A proline in an exposed loop stood out at the binding site on this target, a MaoC/PaaZ C-terminal domain-containing protein from Emcibacter sp. The sequence used may represent a single domain of it.

Target sequence: MNSIRFDDIDKLNSLVSDEYGPWGKQRLISQEGISAFGQLTEDMQWIHVDAKRAKTDSPLGTTIAHGFFVLSFITALCRSDGYNIVGHSSALNYGIEHLRFIKPVLAGSHIHCRTRIDKVTEKKGGTMIDLGVAVHIVGDDDPCLVLSWKLFYRS

Starting design, a 67-residue minibinder: MTIEEELREALKSPEGLREFFRRMLRELFKAGDPMRLLAELEEAVRKSGNPQAARNFRFVREAFLNL

The predicted pose of the binder on its target:
Amino acid sequence: MNSIRFDDIDKLNSLVSDEYGPWGKQRLISQEGISAFGQLTEDMQWIHVDAKRAKTDSPLGTTIAHGFFVLSFITALCRSDGYNIVGHSSALNYGIEHLRFIKPVLAGSHIHCRTRIDKVTEKKGGTMIDLGVAVHIVGDDDPCLVLSWKLFYRS
Amino acid sequence: MTIEEELREALKSPEGLREFFRRMLRELFKAGDPMRLLAELEEAVRKSGNPQAARNFRFVREAFLNL
């Protein structure tokens, strides 16, 4: 893992790519996790939490995860491609742009993601990195969730 | 083929019906006009009179609208 200073704009720009890096860690999306998220966020719709009904009514045979549940894993799933940003005082979860839910994630699936640096912007007081994120169900060549994740690395 | 014709073919087997609705779900998330696709699918399901198609449709509709 190569450490790159947040303010080394030339080095960060050298990593900008329209190709995604390698897969990050896999994460099980269990029915228990879905139901706990539903309880916490007060979204107990049967498509997420009623596994018995889903066996008959779902063409997938299972319930599906909330879209926001899948989104909530990006901090755990997304790992840099052999680099680590250092030297900053803090990193801000600045925002998300162009979020698209592409397909539902079945209960019992494993997900993982791959990332790319889309853009590096030097700002007063820090560096903004636009990180392209594609979340996939493991074994599926098409993503289930795509977004641009804006991370601000403060001096 | 129309959605109604595709559903009629899919109803020939349980696997066909599941695959049809899996495909419809994928198409809804990609559609330029998903509400029109939903309306067409709903009408085809209504005309079929098939209880399992109705159950699958309700799941697919809710999955798309309330993911």

All structures and outcomes here were computed, by predicting each complex and evaluating its interface, and none was measured.

The proline, target Pro59, lay among the binder's Phe21 and Arg22 from helix 2 and Phe59 and Val60 from helix 4. Helix 4 also ran past target Asp57, Arg53 and the stretch from Gln45 to Ile47. The binder's Leu25, Phe29 and terminal Leu67 met a second target loop, from Phe101 to Pro104. A script chose the mutations, which were always in the binder, and each design was built on and compared with the best so far, called the parent.

## Design 1: Arg55Ile

Arg55, on binder helix 4, lay against target Asp57 and formed a salt bridge with it. With isoleucine in its place, the design ranked lower than the parent.

Ile55 still touched Asp57 but had no charge to pair with it, a likely reason for the decline. Binder Gln52 also lost its hydrogen bond to the backbone of target Thr56, while binder Phe59 traded contact with target Ile64 for Leu60.

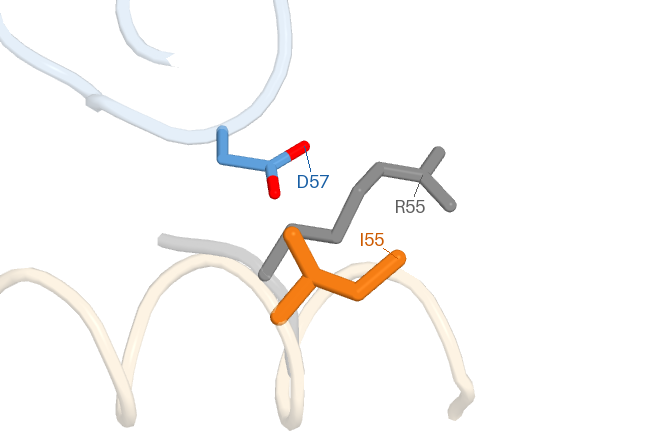
Arg55Ile beside target Asp57, with the old side chain in gray, the new one in orange and the target in blue. Throughout, dashed lines are the polar contacts of just the one model drawn; some don't hold up in repeat predictions, and the text doesn't count them.

## Design 2: Asn56Arg + Phe59Tyr + Glu62Phe

All three mutations fell on helix 4. Binder Asn56 had hydrogen-bonded to the backbone of target Asp57, and Glu62 had rested on target Ile47. Binder Phe59 had nestled among the target's Trp46, Ile47, Asp57, Ser58, Pro59 and Ile64. By the model, this design was far less likely to bind.

No reliable binding arrangement emerged, so new contacts could not be read. Larger side chains may have crowded a close-fitting surface, but no single mutation could be blamed.

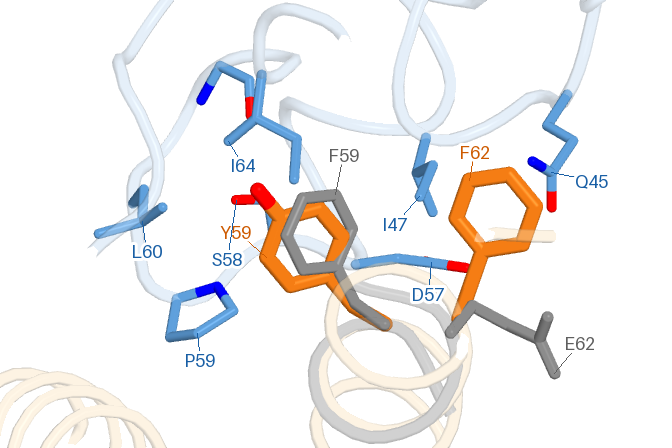
Phe59Tyr + Glu62Phe overlaid on the parent's pose, near target Ile47, Asp57, Pro59 and Ile64.

## Design 3: Arg55Phe

The binder arginine that paired with target Asp57 was changed again, now to an aromatic residue. The modelled interface deteriorated sharply.

Phe55 lay against Asp57 without a salt bridge, and added contacts from binder Asn56 to target Pro59 and from binder Phe59 to target Leu60 did not compensate. Both nonpolar replacements had given up the charge pair, which suggested that the aspartate needed a positive partner. The contacts did not explain why phenylalanine cost more than isoleucine.

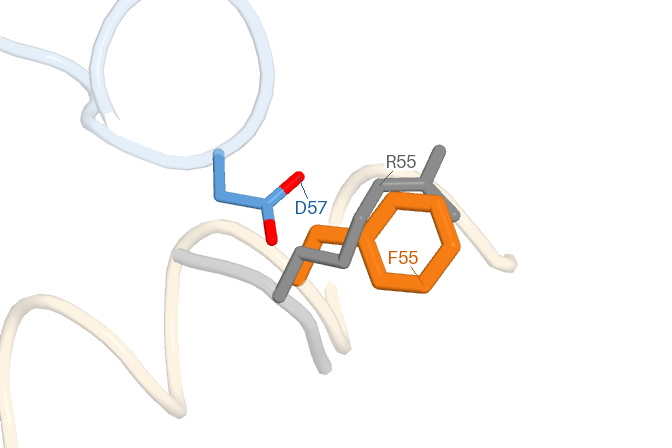
Arg55Phe next to target Asp57.

## Design 4: Arg18Phe

Arg18, on binder helix 2, only grazed target Pro59. Exchanging it for phenylalanine was predicted to be harmful.

The new ring did settle against Pro59, as aromatic rings often do with proline, so the contacts alone did not account for the result. A flexible, charged side chain may simply have suited this edge of the interface better.

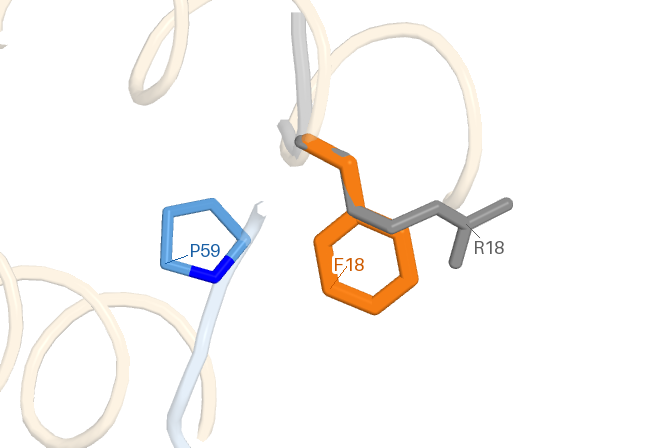
Arg18Phe alongside target Pro59.

## Design 5: Glu62Val

Binder Glu62, which leaned on target Ile47, became valine. This design ranked far below the parent.

Val62 kept the contact with Ile47, leaving no obvious loss at the interface. Valine's branched side chain is less comfortable in a helix, and the missing negative charge may also have mattered, though neither explanation was established.

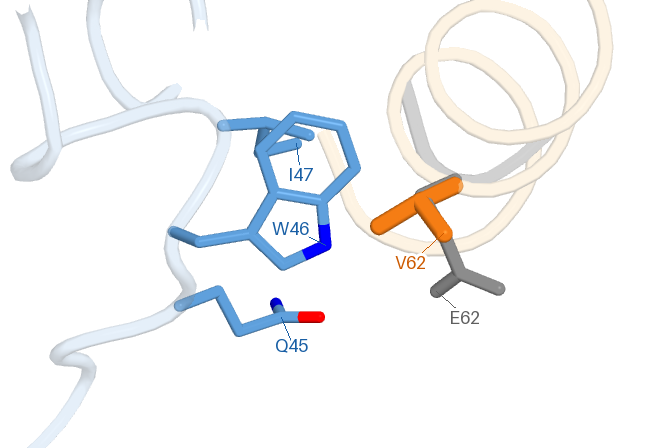
Glu62Val near target Gln45, Trp46 and Ile47.

## Design 6: Arg18Lys

Lysine replaced the binder arginine at the fringe of target Pro59. The mutation was predicted to be harmless, with no clear gain, and the parent was retained.

Lys18 brushed Pro59 as lightly as arginine had. Its similar charge and flexibility probably made the two interchangeable.

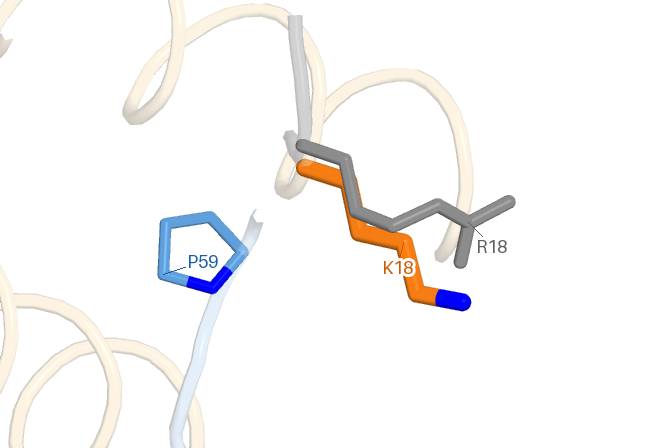
Arg18Lys near target Pro59.

## Design 7: Arg18Trp

The same binder arginine, with its glancing contact on target Pro59, was changed to tryptophan. The model judged binding much less likely.

Trp18 hardly reached Pro59, yet contacts shifted on helix 4. Binder Asn56 came against Pro59 but lost its hydrogen bond to target Asp57, binder Phe59 left target Ile64, and binder Asn66 lost its backbone hydrogen bond to target Gln45. The bulky ring may have disturbed how the binder sat. Both aromatics at position 18 had now fared worse than the positive residues.

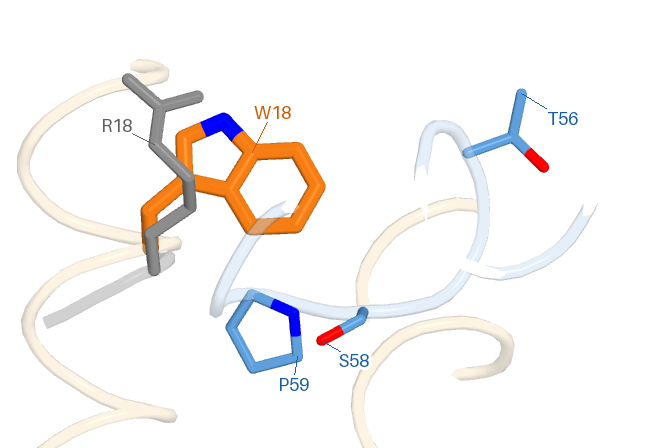
Arg18Trp with target Thr56, Ser58 and Pro59.

## Design 8: Phe21Met + Phe59Ile + Glu62Asn

Binder Phe21 had pressed on target Pro59, binder Phe59 had filled the hollow between that proline and target Trp46 and Ile47, and Glu62 had touched Ile47. Together, the mutations were predicted to be very harmful.

The model could not place this binder with confidence. Removing two aromatic rings around the proline was a plausible cause, but it could not be separated from the change at position 62.

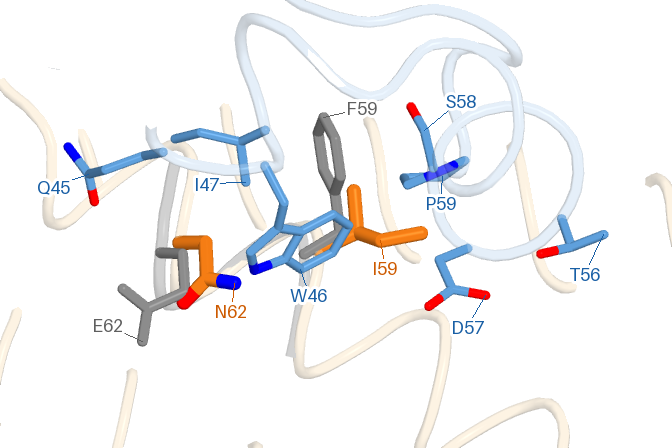
Phe59Ile + Glu62Asn superimposed on the parent's pose, near target Trp46, Ile47, Asp57 and Pro59.

## Design 9: Arg22Tyr + Leu25Ile + Glu62Asp

Binder Arg22 had hydrogen-bonded to the backbone of target Pro59 while lying across Pro59 and Leu60. Binder Leu25 had touched target Pro104, and Glu62 had touched target Ile47. The modelled interface deteriorated greatly.

Tyr22 reached only Leu60, and the backbone hydrogen bond was gone. Ile25 stayed on Pro104, while Asp62 kept Ile47 and gained a hydrogen bond to target Trp46. Binder Arg18 and Asn56 both came against Pro59. The loss at position 22 was the most visible suspect, although a branched isoleucine in helix 2 could also have contributed.

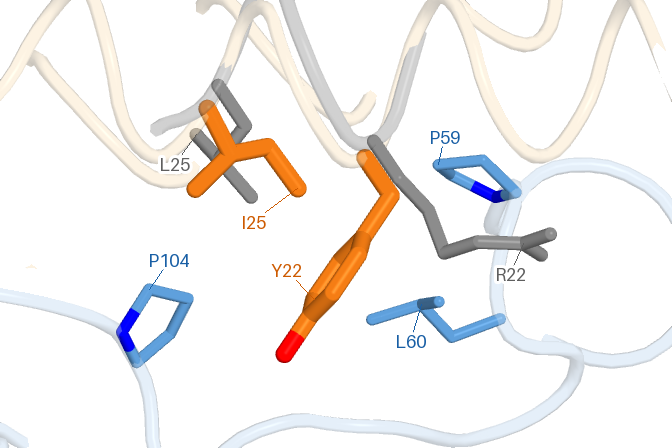
Arg22Tyr + Leu25Ile facing target Pro59, Leu60 and Pro104.

## Design 10: Phe21Met + Leu25Glu + Asn66Gln

The binder's Phe21 and Leu25 had covered target Pro59 and Pro104, respectively. Binder Asn66 had lain against target Gln45 and hydrogen-bonded to it through its own backbone. The combination ranked far lower than the parent.

No dependable pose was found. A charged glutamate would be a poor match for the nonpolar ring of Pro104, but the effects of the three mutations could not be told apart.

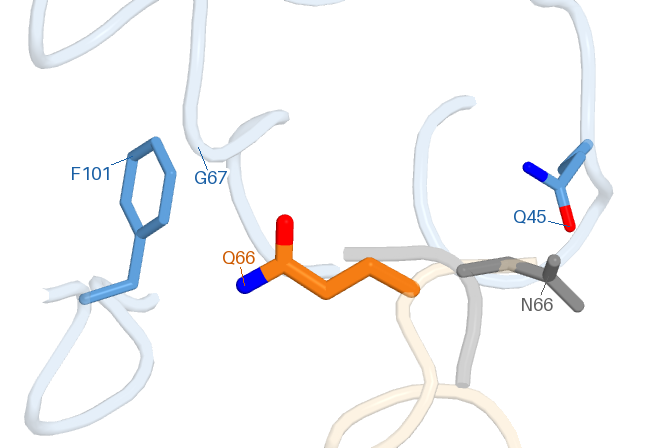
Asn66Gln with target Gln45, Gly67 and Phe101.

## Design 11: Arg22Gln + Arg58Thr + Glu62Asp

Binder Arg22 had held the backbone of target Pro59 and touched Pro59 and Leu60. Binder Arg58 had sat near the like charge of target Arg53, and Glu62 had rested on target Ile47. The modelled interface improved, and this design became the parent, with all three mutations carried forward.

Gln22 preserved both the hydrogen bond and the packing, which tyrosine had not. Thr58 only skimmed target Trp46 and Arg53, and Asp62 hydrogen-bonded to Trp46 while staying on Ile47. Relief of the repulsion between the two arginines was a reasonable explanation, but this design did not isolate it.

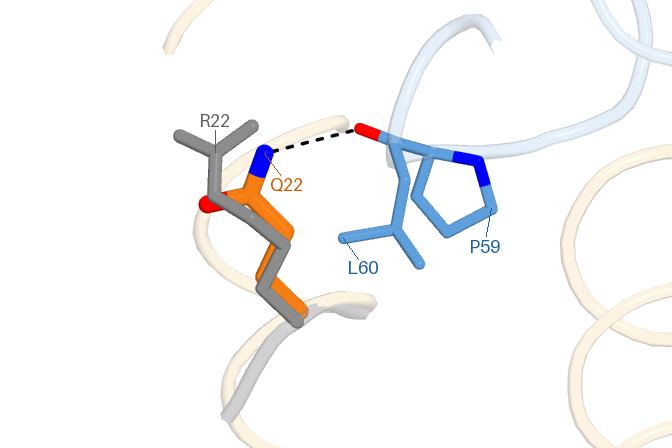
Arg22Gln beside target Pro59 and Leu60.

## Design 12: Arg18Lys

In the new parent, binder Arg18 still made only slight contact with target Pro59. With lysine there, the design ranked about level, and the mutation was not kept.

Lys18 remained at the margin of Pro59, again suggesting that either positive side chain would serve.

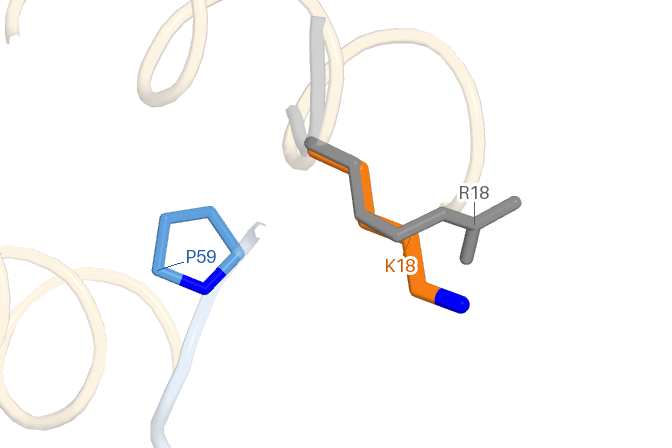
Arg18Lys at the edge of target Pro59.

## Design 13: Phe29His

Phe29, on binder helix 2, lay on target Ile102 and Pro104. Histidine in this position was predicted to be strongly harmful.

His29 made only faint contact with target Phe101, Ile102 and Pro104. Binder Leu67 also lost its packing on target Gly67 and the backbone hydrogen bond it had made there in the parent. The smaller, more polar ring probably covered this hydrophobic patch poorly and loosened the binder's C-terminus.

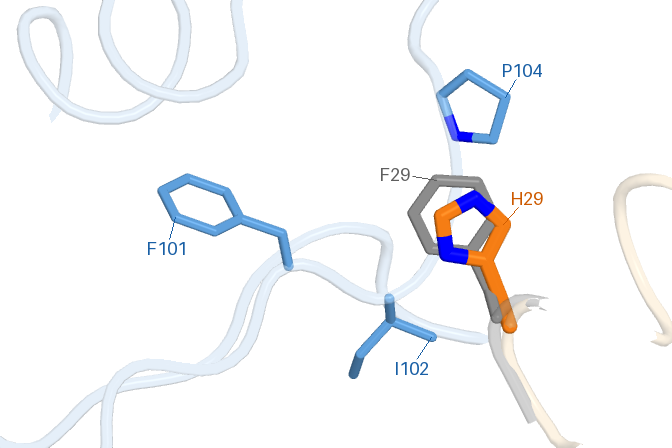
Phe29His facing target Phe101, Ile102 and Pro104.

## Design 14: Asp62Glu

Binder Asp62, hydrogen-bonded to target Trp46 and resting on Ile47, was returned to glutamate. The predicted effect was neutral, and the parent kept its aspartate.

Glu62 held on to Ile47 but not the bond to Trp46. Binder Asn66 lost a hydrogen bond to target Gln45, while binder Phe59 regained contact with target Asp57. Either acid thus seemed acceptable, and the gain in design 11 more probably came from Arg22Gln, Arg58Thr or both.

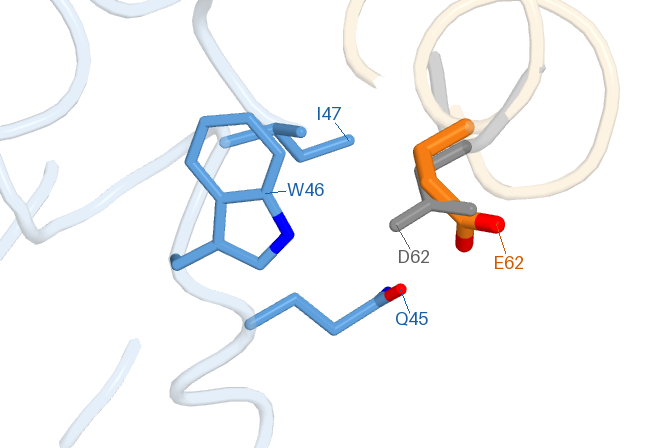
Asp62Glu near target Gln45, Trp46 and Ile47.

## Design 15: Arg18Lys + Phe59Asn + Asn66Leu

Binder Arg18 had skirted target Pro59, and binder Phe59 had sat among target Trp46, Ile47, Ser58, Pro59 and Ile64. Binder Asn66 had touched and hydrogen-bonded to target Gln45. Binding became far less likely, according to the model.

The binder's placement was too uncertain to show new contacts. Since Arg18Lys alone had been harmless, suspicion fell on the other two mutations, which put a small polar residue in a largely hydrophobic hollow and a nonpolar one beside Gln45.

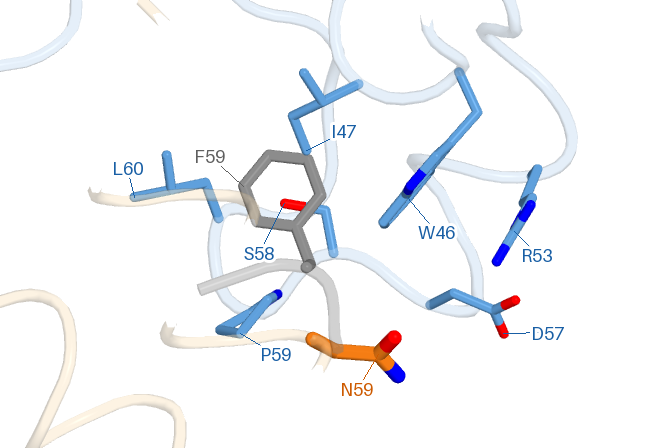
Phe59Asn among target Trp46, Ile47, Ser58, Pro59 and Leu60.

## Design 16: Asn56Tyr

Binder Asn56, which hydrogen-bonded to the backbone of target Asp57, became tyrosine. The mutation was predicted to be helpful and was carried forward.

Tyr56 gave up the hydrogen bond and spread along target Asp57, Ser58 and Pro59. Binder Phe59 gained contact with target Leu60, while binder Val60 left Pro59. A flat ring covering the loop was apparently worth more than the bond it replaced. Arginine here had been tried only with other mutations, so it offered no clean comparison.

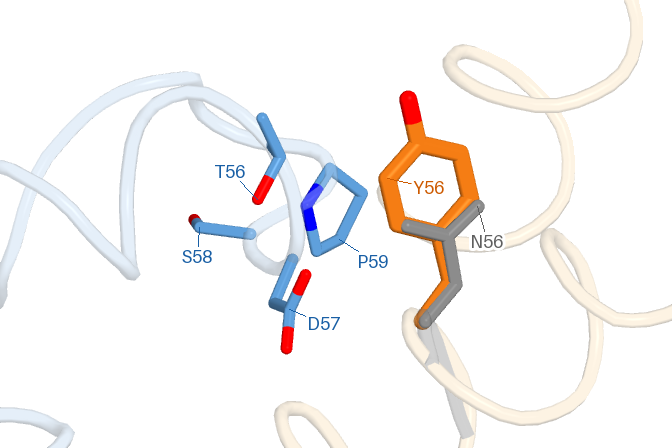
Asn56Tyr with target Thr56, Asp57, Ser58 and Pro59.

## What the predictions favored

Design 16 was the best overall. It carried Arg22Gln + Asn56Tyr + Arg58Thr + Glu62Asp, had a confidently predicted interface and ranked far above the starting design.

Final sequence: MTIEEELREALKSPEGLREFFQRMLRELFKAGDPMRLLAELEEAVRKSGNPQAARYFTFVRDAFLNL

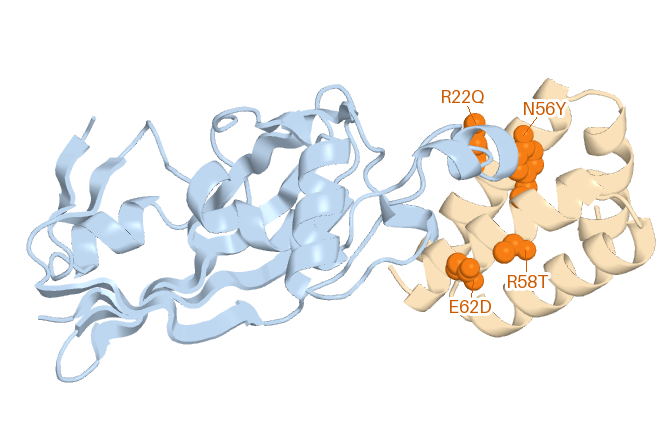
The final complex, with the target in pale blue, the binder in pale orange and the side chains that differ from the start as orange spheres.

The predictions favored aromatic cover around target Pro59, supplied by binder Phe21, Tyr56 and Phe59, with Phe59 also reaching target Trp46, Ile47 and Ile64. Every design that replaced Phe21 or Phe59 lost its defined pose, though always with other mutations present. Target Pro104 and its neighbors were served by hydrophobic residues at binder positions 25, 29 and 67, with the firmest evidence for Phe29.

Among polar residues, the model favored binder Arg55 opposite target Asp57 and either acid at binder position 62. The best design also had a hydrogen-bond donor at position 22 for the backbone of target Pro59 and an uncharged residue at 58 near target Arg53, neither tested alone. It kept binder Gln52 and Asn66 bonded to target Thr56 and Gln45, respectively.

The binder changes to avoid, by these predictions, were nonpolar residues at 55, histidine at 29, valine at 62 and aromatic rings at 18, where arginine or lysine fared better.